Notebook on a minibinder against a DUF309 domain-containing protein

The target is a DUF309 domain-containing protein from Bacteroidota; the sequence used may be one domain of it. The binder is a 69-residue minibinder. Every structure and every binding outcome below was computed, and nothing was measured at the bench.

Target sequence: MTDHSELSDVKFEKMFEKGDLPPSLFSHEAHLRLAWLYIKKYGQEKAAEKICKEIKQFDHLHGKGDKFNITVSVAAIKMVDHFIKKSESNDFYTFIKKFSRLKSDFKELLYQHYNLDIFSNKEAKTSFIEPDLLPFD

Starting binder sequence: MTPEEIEAEVDRRIQLLREDGFDDPKALKKVRKKIRRQLRQGFDPSKEKQDGVWGAPTSPQDILEKAQQ

Predicted starting complex, target first:
């Protein structure tokens, strides 16, 4: 297994939720895929809650348990939902091809919603901080 | 980058943000200043690897460190 795209959506979600998804398959694009699937299934608010819980669990299982950042994760969900609402797509790969800057420029896109550096700020890591520059809508 | 190159890149990024639907004029005025300052300082998040942005482990080094504990 060399890429997450070899897994069906059902299997990808199931493996992730069980903690069986190899970390090498949980690339940035795979994170965007998970976000897209959860938003489409549950809506933005439920998806954010679920992603925060499950990525935190993934980090504890496969990493050091010190990488999870709630503000980045919630902001990422809001960013993906913004593009979902901008244009309908029937599957993730159509979506991400249309909005490929989510793959190539994601960190830069997030930076422009905040004055502070949410990637290094200690409070941002443990409590969601609302954007104070560009709104997500 | 020269000052002219910086201003051109700022204009380009601001236009991309507008096309994305992030078009609040007051916010974009502040974002323009922020991007300009970043480029003058040589800081460009778009040149960074996007893996790990979400704060979850995807790096082989993180996996190896856990396995060695």
């Amino acid at each position: 297994m060399t890429d997450h795209s070899e897994l069906s959506d059902v299997k990808f979600e199931k493996m992730f939720e069980k903690g069986d998804l190899p970390p090498s398959l949980f690339s940035h694009e795979a994170h965007l895929r998970l976000a897209w699937l959860y938003i489409k299934k549950y809506g933005q608010e439920k998806a954010a809650e679920k992603i925060c819980k499950e990525i935190k669990q993934f980090d504890h299982l496969h990493g050091k348990g010190d990488k999870f950042n709630i503000t980045v994760s919630v902001a990422a969900i809001k960013m993906v939902d913004h593009f979902i609402k901008k244009s309908e797509s029937n599957d993730f790969y159509t979506f991400i091809k249309k909005f490929s800057r989510l793959k190539s420029d994601f960190k830069e896109l997030l930076y422009q919603h905040y004055n502070l550096d949410i990637f290094s700020n200690k409070e941002a890591k443990t409590s969601f901080i609302e954007p104070d520059l560009l709104p997500f809508d | 980058m020269t000052p002219e190159e910086i201003e051109a890149e700022v204009d380009r990024r601001i236009q991309l943000l507008r096309e994305d639907g992030f078009d609040d004029p007051k916010a974009l005025k502040k974002v323009r200043k922020k991007i300009r300052r970043q480029l003058r300082q040589g800081f460009d998040p778009s040149k960074e690897k996007q893996d790990g942005v979400w704060g979850a482990p995807t790096s082989p080094q993180d996996i190896l460190e856990k396995a060695q504990q």

The site was mostly helical and lined with greasy and aromatic target residues. One region combined target H82, F83 and H113 with the tail residues L133 to F136. A second was a pocket around target H28, H31, L32, I55 and A76. Between them lay a charged stretch, R101 to E108, and at the far edge sat target K64 and K67. In the starting model, binder F22 covered the first region, binder W54 filled the pocket, and binder acids D20, E48, D62 and E65 paired with target R101, K107, K67 and K64. Each step below was compared with the baseline, meaning the best design so far.

1. G21F/V53P was made on the starting design. In the G21F/V53P variant, recognition of the target was predicted to be poorer. Both positions are in loops. Binder G21 had lain close to target H82 and K86 with little real contact; F21 covered target M79, H82, F83, H113 and L134. Its neighbor F22, however, lost M79, H82 and F83, so the new ring probably displaced an old one more than it added surface. P53 gave up V53's contacts with target F106, K107 and F119 and touched H28 instead. The baseline stayed the starting design.

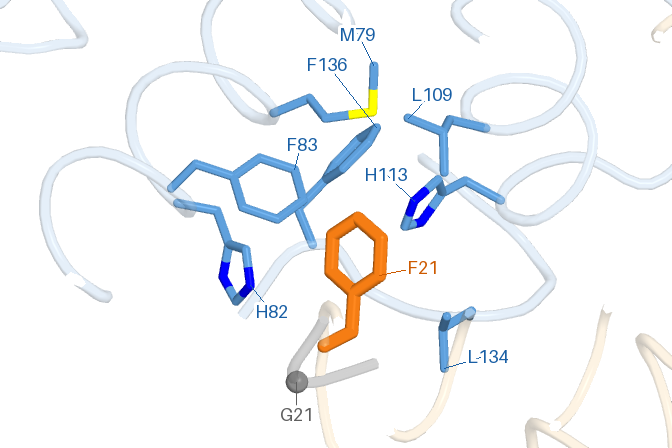
Close-up of G21F near target M79, H82, F83, H113 and L134, with the old side chain gray, the new one orange and the target's residues blue. In every panel, a dashed line is a polar contact in that particular model; only those that persist from model to model count as bonds in the text.

2. V53T/A56Q was made on the same baseline. When introduced into this binder, V53T/A56Q was predicted to have about no effect on binding to the target. Both loop positions lost contact: T53 held nothing steadily, and Q56 left target F26 and only came near K67. The hydrogen bond from binder W54 to target H28 also disappeared, while W54 gained contact with S73. These losses would suggest a penalty, so the contacts do not explain the even result. The substitutions were not carried forward.

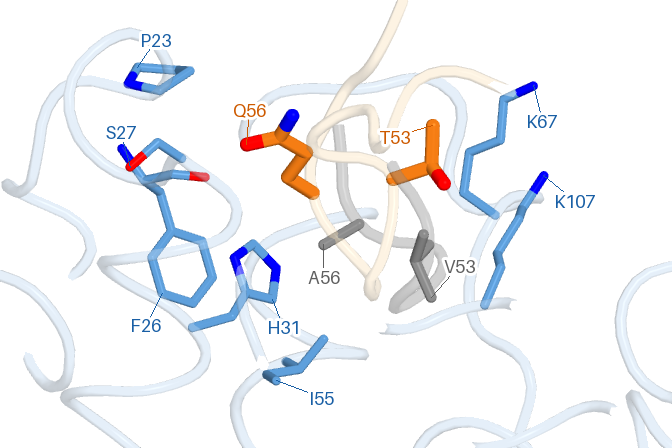
Close-up of A56Q and V53T, with target F26, H31, I55, K67 and K107 among the residues drawn.

3. F22W/I63V was also made on the starting design. Binding-wise, the F22W/I63V variant was predicted to be essentially unchanged. In the loop after helix 1, W22 kept F22's contacts with target H82, F83, H113 and L134, and exchanged packing against F136 for a hydrogen bond to its backbone. One aromatic ring probably stood in for another. In helix 3, V63 lost I63's contact with target P23. Binder Q38 lost its hydrogen bond to Q112, while W54 gained contact with H28 and I55. The baseline did not move.

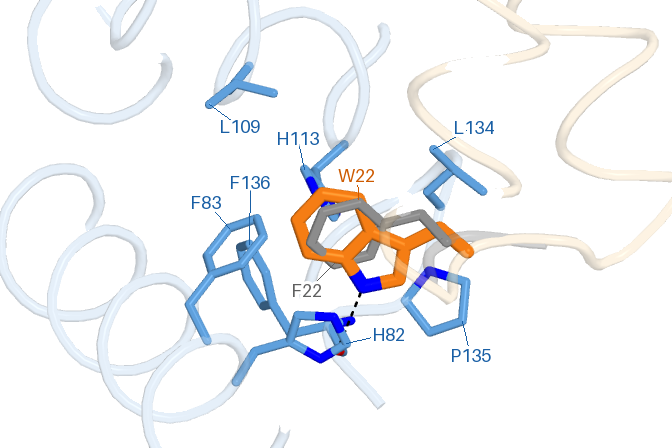
Close-up of F22W beside target H82, F83, H113, L134 and F136.

4. Q38M/A56S was made on the starting design. The consequence of Q38M/A56S for complex formation with the target was a predicted gain. In helix 2, M38 lost Q38's hydrogen bond to target Q112 and had little contact in its place. In the loop, S56 kept A56's contact with target F26 and added packing and a hydrogen bond to H31. A small polar side chain seems to suit that spot, though the two substitutions were not separated. Both were carried forward as the new baseline.

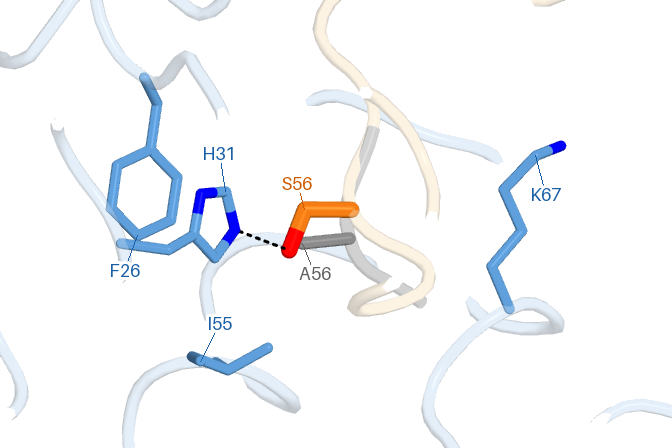
Close-up of A56S, with target F26, H31, I55 and K67 drawn.

5. E9S/D20E was made on the step 4 design. By the model's reckoning, the E9S/D20E variant was a stronger binder than the baseline. Both positions are in helix 1. Residue 9 touched no target residue before or after. E20 repeated D20's contacts: a salt bridge with target R101, packing against F83, and a hydrogen bond from the binder's backbone to H82. Small changes appeared elsewhere, including a new hydrogen bond from binder Q50 to the backbone of S104, but the contacts do not clearly account for the gain. Both substitutions were carried forward.

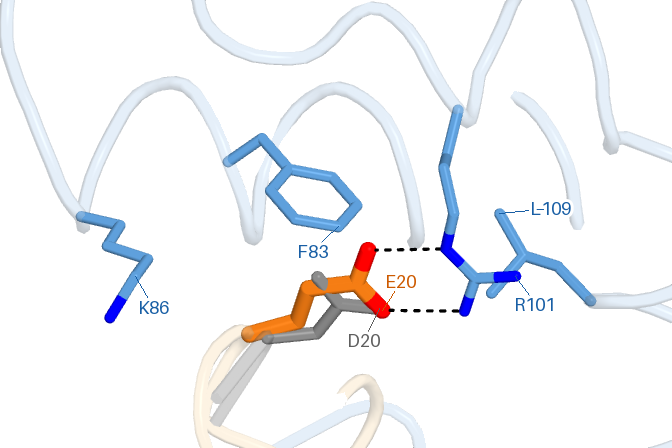
Close-up of D20E near target F83, K86, R101 and L109.

6. D62E/E65R was made on the step 5 design. The predicted outcome of D62E/E65R was a loss of binding to the target. In helix 3, D62 and E65 had both formed salt bridges with target K67, and E65 had also lain against K64. E62 and R65 made no lasting contact, and the whole binder shifted. A positive R65 was probably a poor match for that lysine-rich edge. In the new pose binder K49 paired with target D105, but E48 lost its salt bridge with K107. The baseline stayed at step 5.

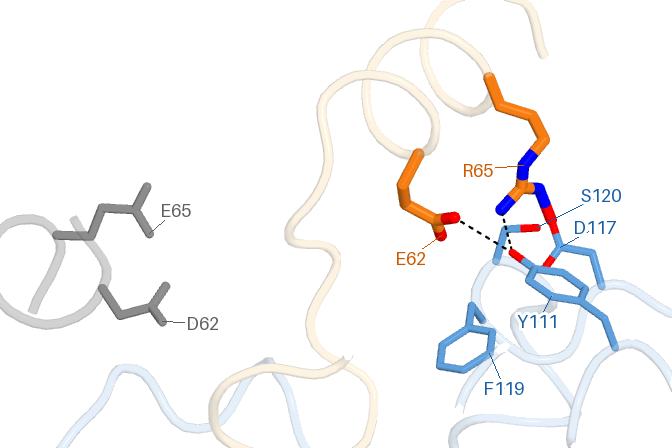
Close-up of D62E and E65R with the old binder laid onto the new pose, and target Y111, D117, F119 and S120 drawn.

7. F22I/S56L was made on the step 5 design. In the F22I/S56L variant, recognition of the target was predicted to be much poorer. F22 had covered target H82, F83, H113, L134 and F136; S56 had touched F26 and hydrogen-bonded to H31. The model gave no trustworthy placement for the replacements, so no new contacts can be read. The change took away an aromatic ring and a polar group together, and the share of each is unknown. Neither substitution was kept.

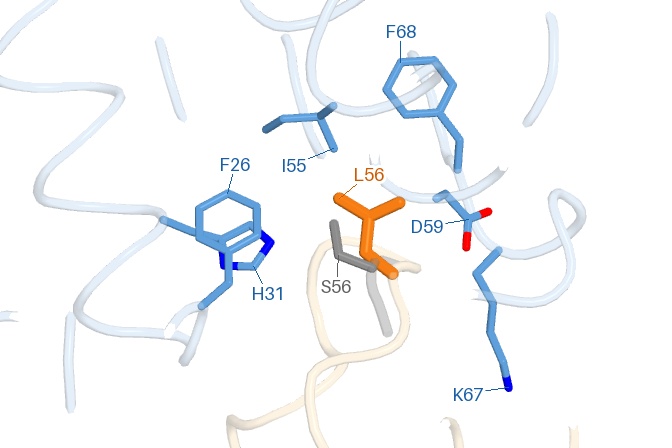
Close-up of S56L, with target F26, H31, I55, K67 and F68 among the residues drawn.

8. F22W/A27H was made on the step 5 design. When introduced into this binder, F22W/A27H was predicted to improve binding to the target. W22 again held target H82, F83, H113 and L134, with a hydrogen bond to the backbone of F136. In helix 2, H27 kept A27's contact with target L134 and added P135. The larger side chains probably covered more of the target's tail. F22W had made no clear difference beside I63V, so the gain cannot be assigned to it alone. Both substitutions were carried forward.

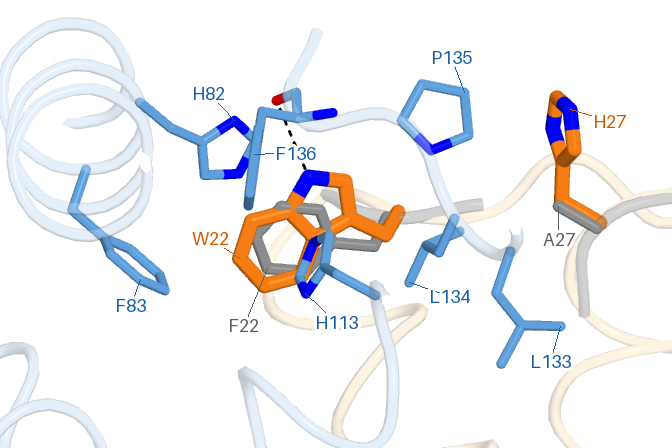
Close-up of F22W and A27H around target H82, F83, H113, L134, P135 and F136.

9. L17F/K30E was made on the step 8 design. Binding-wise, the L17F/K30E variant was predicted to be badly impaired. In helix 1, L17 had packed against target Q112 and L134; F17 kept Q112 but exchanged L134 for E108 and L109. The larger ring probably fitted less well there. In helix 2, residue 30 was only marginally near target L133 with either side chain. Binder K66 and Q69, at the far edge, also lost contacts. The baseline stayed at step 8.

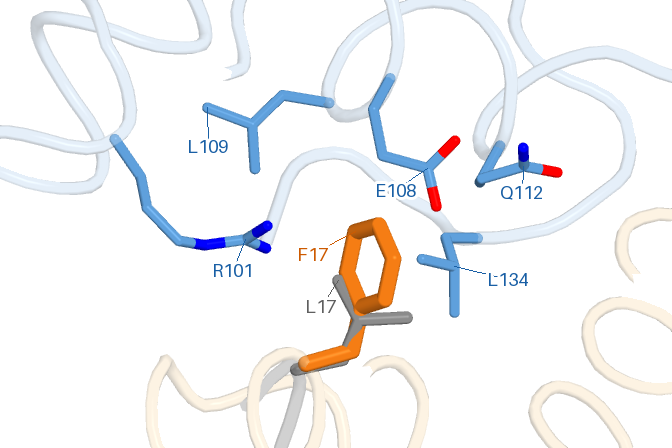
Close-up of L17F beside target R101, E108, L109, Q112 and L134.

10. K34Y/F43M was made on the step 8 design. The consequence of K34Y/F43M for complex formation with the target was a large predicted loss. In helix 2, the K34 side chain had hydrogen-bonded to the backbone of target Y111 and Y114. Y34 lost both bonds, though it still lay against Y111, N115 and L133. In the loop, F43 had packed against target Y111, and M43 did not. Lost polar bonds and a lost aromatic contact may both have mattered. Neither substitution was kept.

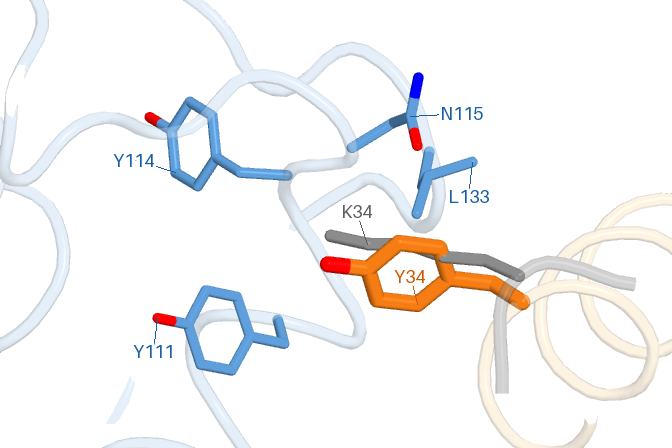
Close-up of K34Y with target Y111, Y114, N115 and L133.

11. E48D/Q50R was made on the step 8 design. By the model's reckoning, the E48D/Q50R variant was a weaker binder than the baseline. D48 kept E48's packing and salt bridge with target K107. Q50 had packed against target H28, S104, D105 and F106, and its side chain had hydrogen-bonded to the backbone of S104, F106 and K107. R50 lost these and placed a positive charge near positive K107, a likely source of repulsion. The baseline was unchanged.

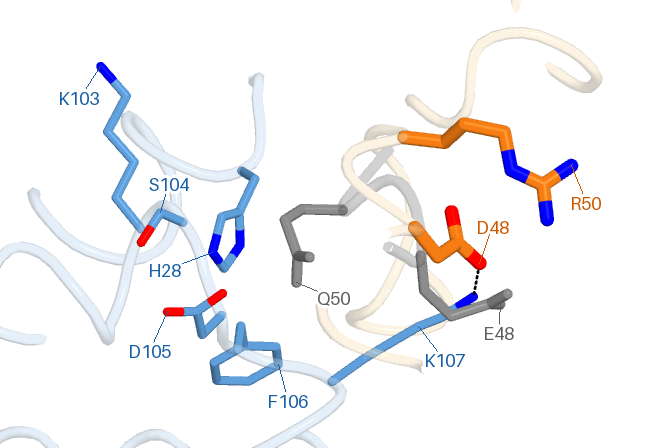
Close-up of E48D and Q50R, with target H28, S104, D105, F106 and K107 among the residues drawn.

12. K66Q/Q69H was made on the step 8 design. The predicted outcome of K66Q/Q69H was no real change in binding to the target. At the binder's C-terminal end, K66 had hydrogen-bonded to the backbone of target L61 and G63 and packed against H62 and G63, while Q69 had touched K64. Q66 and H69 held none of this. Losing these contacts at no clear predicted cost suggests that this edge contributes little. The substitutions were not carried forward.

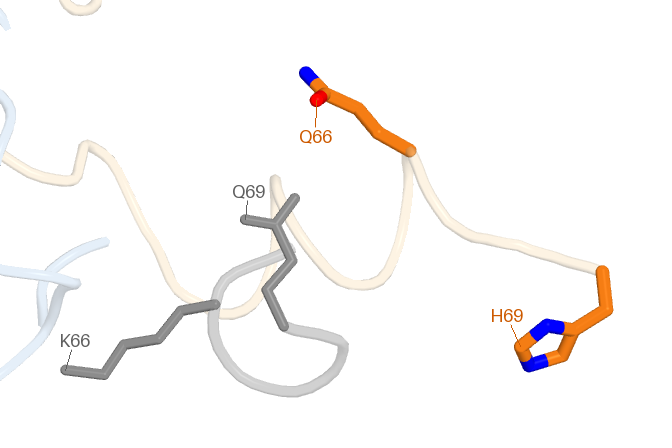
Close-up of K66Q and Q69H with the old binder laid onto the new pose, where no target residue lies close enough to be drawn.

13. L16Y/V53Y was made on the step 8 design. In the L16Y/V53Y variant, recognition of the target was predicted to be much poorer. In helix 1, Y16 kept L16's contact with target R101 and added L109. Y53 kept F106, K107 and F119 but lost H28. Nearby, binder E20 lost its salt bridge with R101, perhaps because the bulkier Y16 crowded it. The two substitutions cannot be separated. The baseline stayed at step 8.

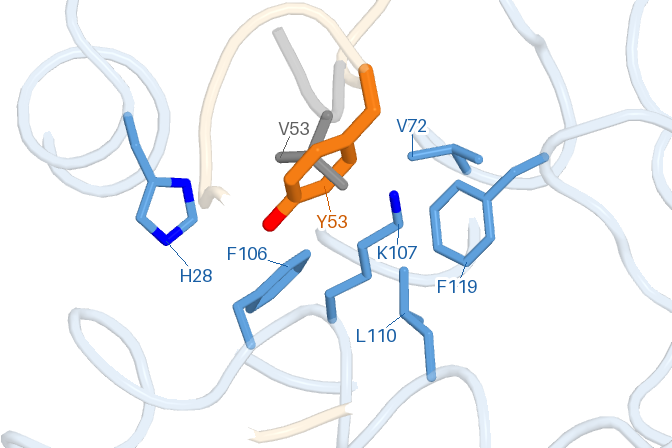
Close-up of V53Y near target H28, F106, K107, L110 and F119.

14. E20Y/E48F was made on the step 8 design. When introduced into this binder, E20Y/E48F was predicted to impair binding to the target severely. E20 had formed a salt bridge with target R101, and E48 one with K107. The model could not place either aromatic replacement reliably, so their contacts are unknown. Removing two negative charges that faced positive target residues is a plausible reason for the loss. Neither substitution was kept.

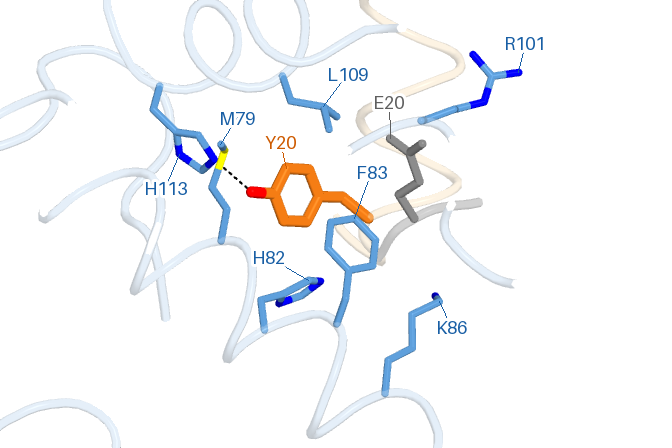
Close-up of E20Y, with target H82, F83, K86, R101 and H113 among the residues drawn.

15. W22F/H27V was made on the step 8 design. Binding-wise, the W22F/H27V variant was predicted to be impaired. F22 kept target H82, H113 and L134 but lost F83 and the hydrogen bond to the backbone of F136. V27 touched L134 and P135, just as H27 had. The smaller ring at position 22 probably covered less, although H27V may also have contributed. The baseline was unchanged.

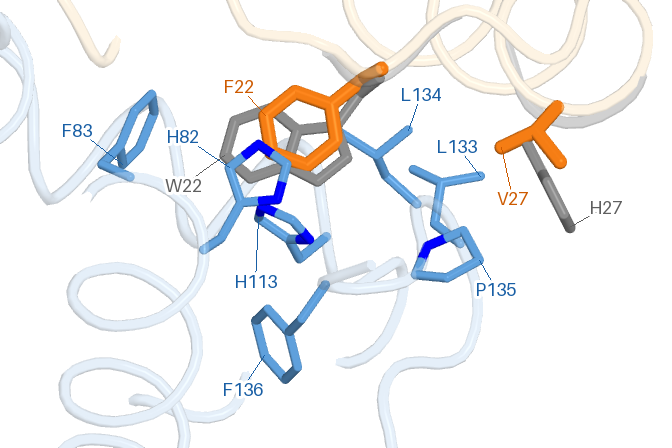
Close-up of W22F and H27V near target H82, F83, H113, L134, P135 and F136.

16. L28V/K66Q was made on the step 8 design. The consequence of L28V/K66Q for complex formation with the target was a predicted loss. In helix 2, L28 had only grazed target L134, and V28 did not reach it. Q66 lost K66's bonds to the backbone of L61 and G63 and lay against K67. Binder L17 also lost Q112. Because K66Q had cost little beside Q69H in step 12, the shorter V28 is the likelier cause, though this is not proven. Neither substitution was kept.

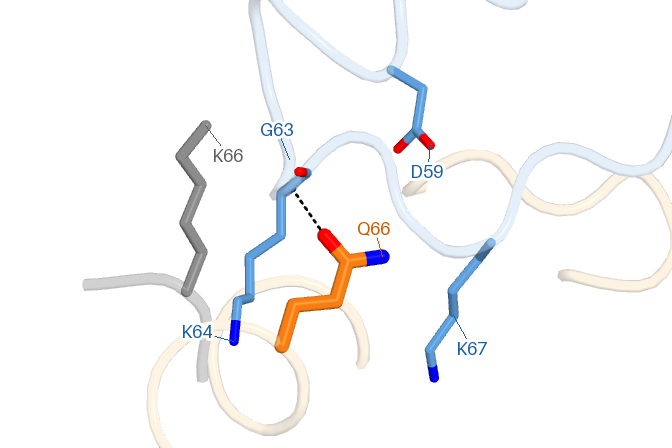
Close-up of K66Q with the old binder laid onto the new pose, and target D59, G63, K64 and K67 drawn.

17. W22Q/V53A was made on the step 8 design. By the model's reckoning, the W22Q/V53A variant was a far weaker binder than the baseline. Q22 kept only target L134, losing H82, F83, H113 and the bond to the F136 backbone. A53 kept F106 and K107 but lost H28 and F119. A polar chain without a ring was probably a poor replacement at position 22. The baseline stayed at step 8.

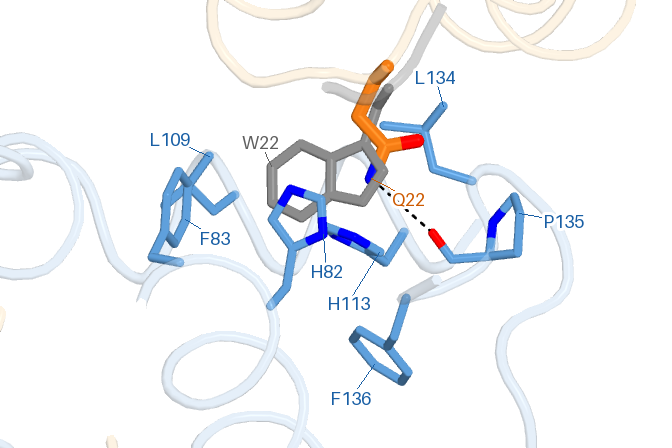
Close-up of W22Q, with target H82, F83, H113, L134 and F136 among the residues drawn.

18. V53F/P57E was made on the step 8 design. The predicted outcome of V53F/P57E was no real change in binding to the target. The binder shifted: F53 moved to target I55, D59, K67 and F68, while E57 gave up P57's contacts with F58, D59, H62 and G63 for a salt bridge with K107 and contact with F119. Binder E48 lost its own salt bridge with K107. Old and new contacts probably came close to balancing. The substitutions were not carried forward.

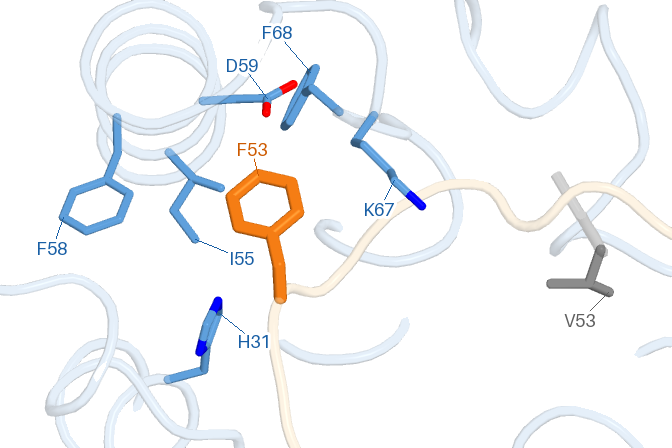
Close-up of V53F with the old binder laid onto the new pose, and target I55, F58, D59, K67 and F68 among the residues drawn.

19. K30D/R37K was made on the step 8 design. In the K30D/R37K variant, recognition of the target was predicted to be about intact. Both positions are in helix 2, at the margin of the interface. Residue 30 stayed only loosely near target L133, and K37 lost R37's faint contact with N115. With so little contact at stake, a small effect is unsurprising. The baseline remained the step 8 design.

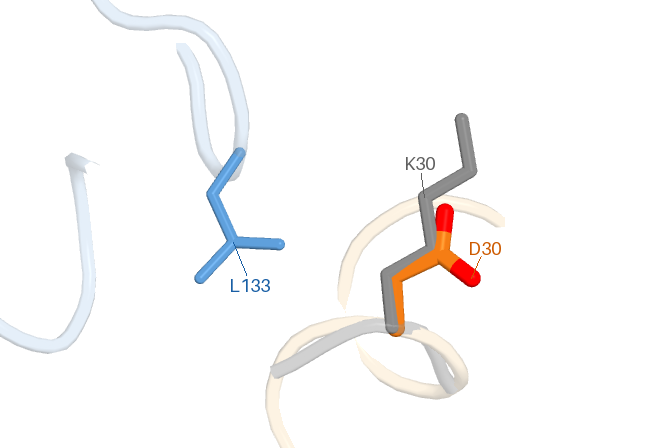
Close-up of K30D, with target L133 drawn.

The best design overall was therefore that of step 8, carrying E9S, D20E, F22W, A27H, Q38M and A56S. It was predicted to bind far better than the starting design.

Final binder sequence: MTPEEIEASVDRRIQLLREEGWDDPKHLKKVRKKIRRMLRQGFDPSKEKQDGVWGSPTSPQDILEKAQQ

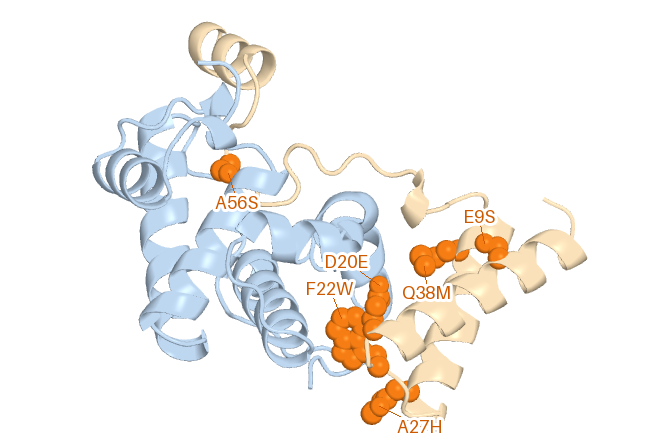
The whole final complex, with the target pale blue, the binder pale orange, and the side chains that differ from the start shown as orange spheres.

What this target wants from a binder, as far as the predictions go, is first an aromatic side chain at position 22, against target H82, F83, H113 and L134. Tryptophan was in the best design and phenylalanine served earlier; variants with isoleucine or glutamine there fell far behind, always alongside a second substitution. Beside it, the predictions favor leucine at 17 and 28, and histidine at 27 is a reasonable choice over the target's tail.

The charged stretch favors acids at binder 20 and 48, facing target R101 and K107, and a neutral, hydrogen-bonding glutamine at 50 rather than arginine. Lysine at 34, bonding to the backbone of target Y111 and Y114, and phenylalanine at 43 look worth keeping, though they were only tested together. Near target H31, serine at 56 is favored over a large greasy leucine, again with the doubt of paired changes. W54 filled the central pocket throughout but was never varied, so its importance is inferred from contacts alone.

Acids at 62 and 65 suit target K64 and K67 better than a positive charge is likely to. Positions 30, 37, 66 and 69 appear tolerant. Position 53 accepted threonine or phenylalanine in some pairings, while proline, tyrosine and alanine appeared only in variants that lost, so it is best changed with caution. The main things to avoid are removing the ring at 22, placing positive charge beside the target's lysines, and judging a substitution by its number of contacts alone.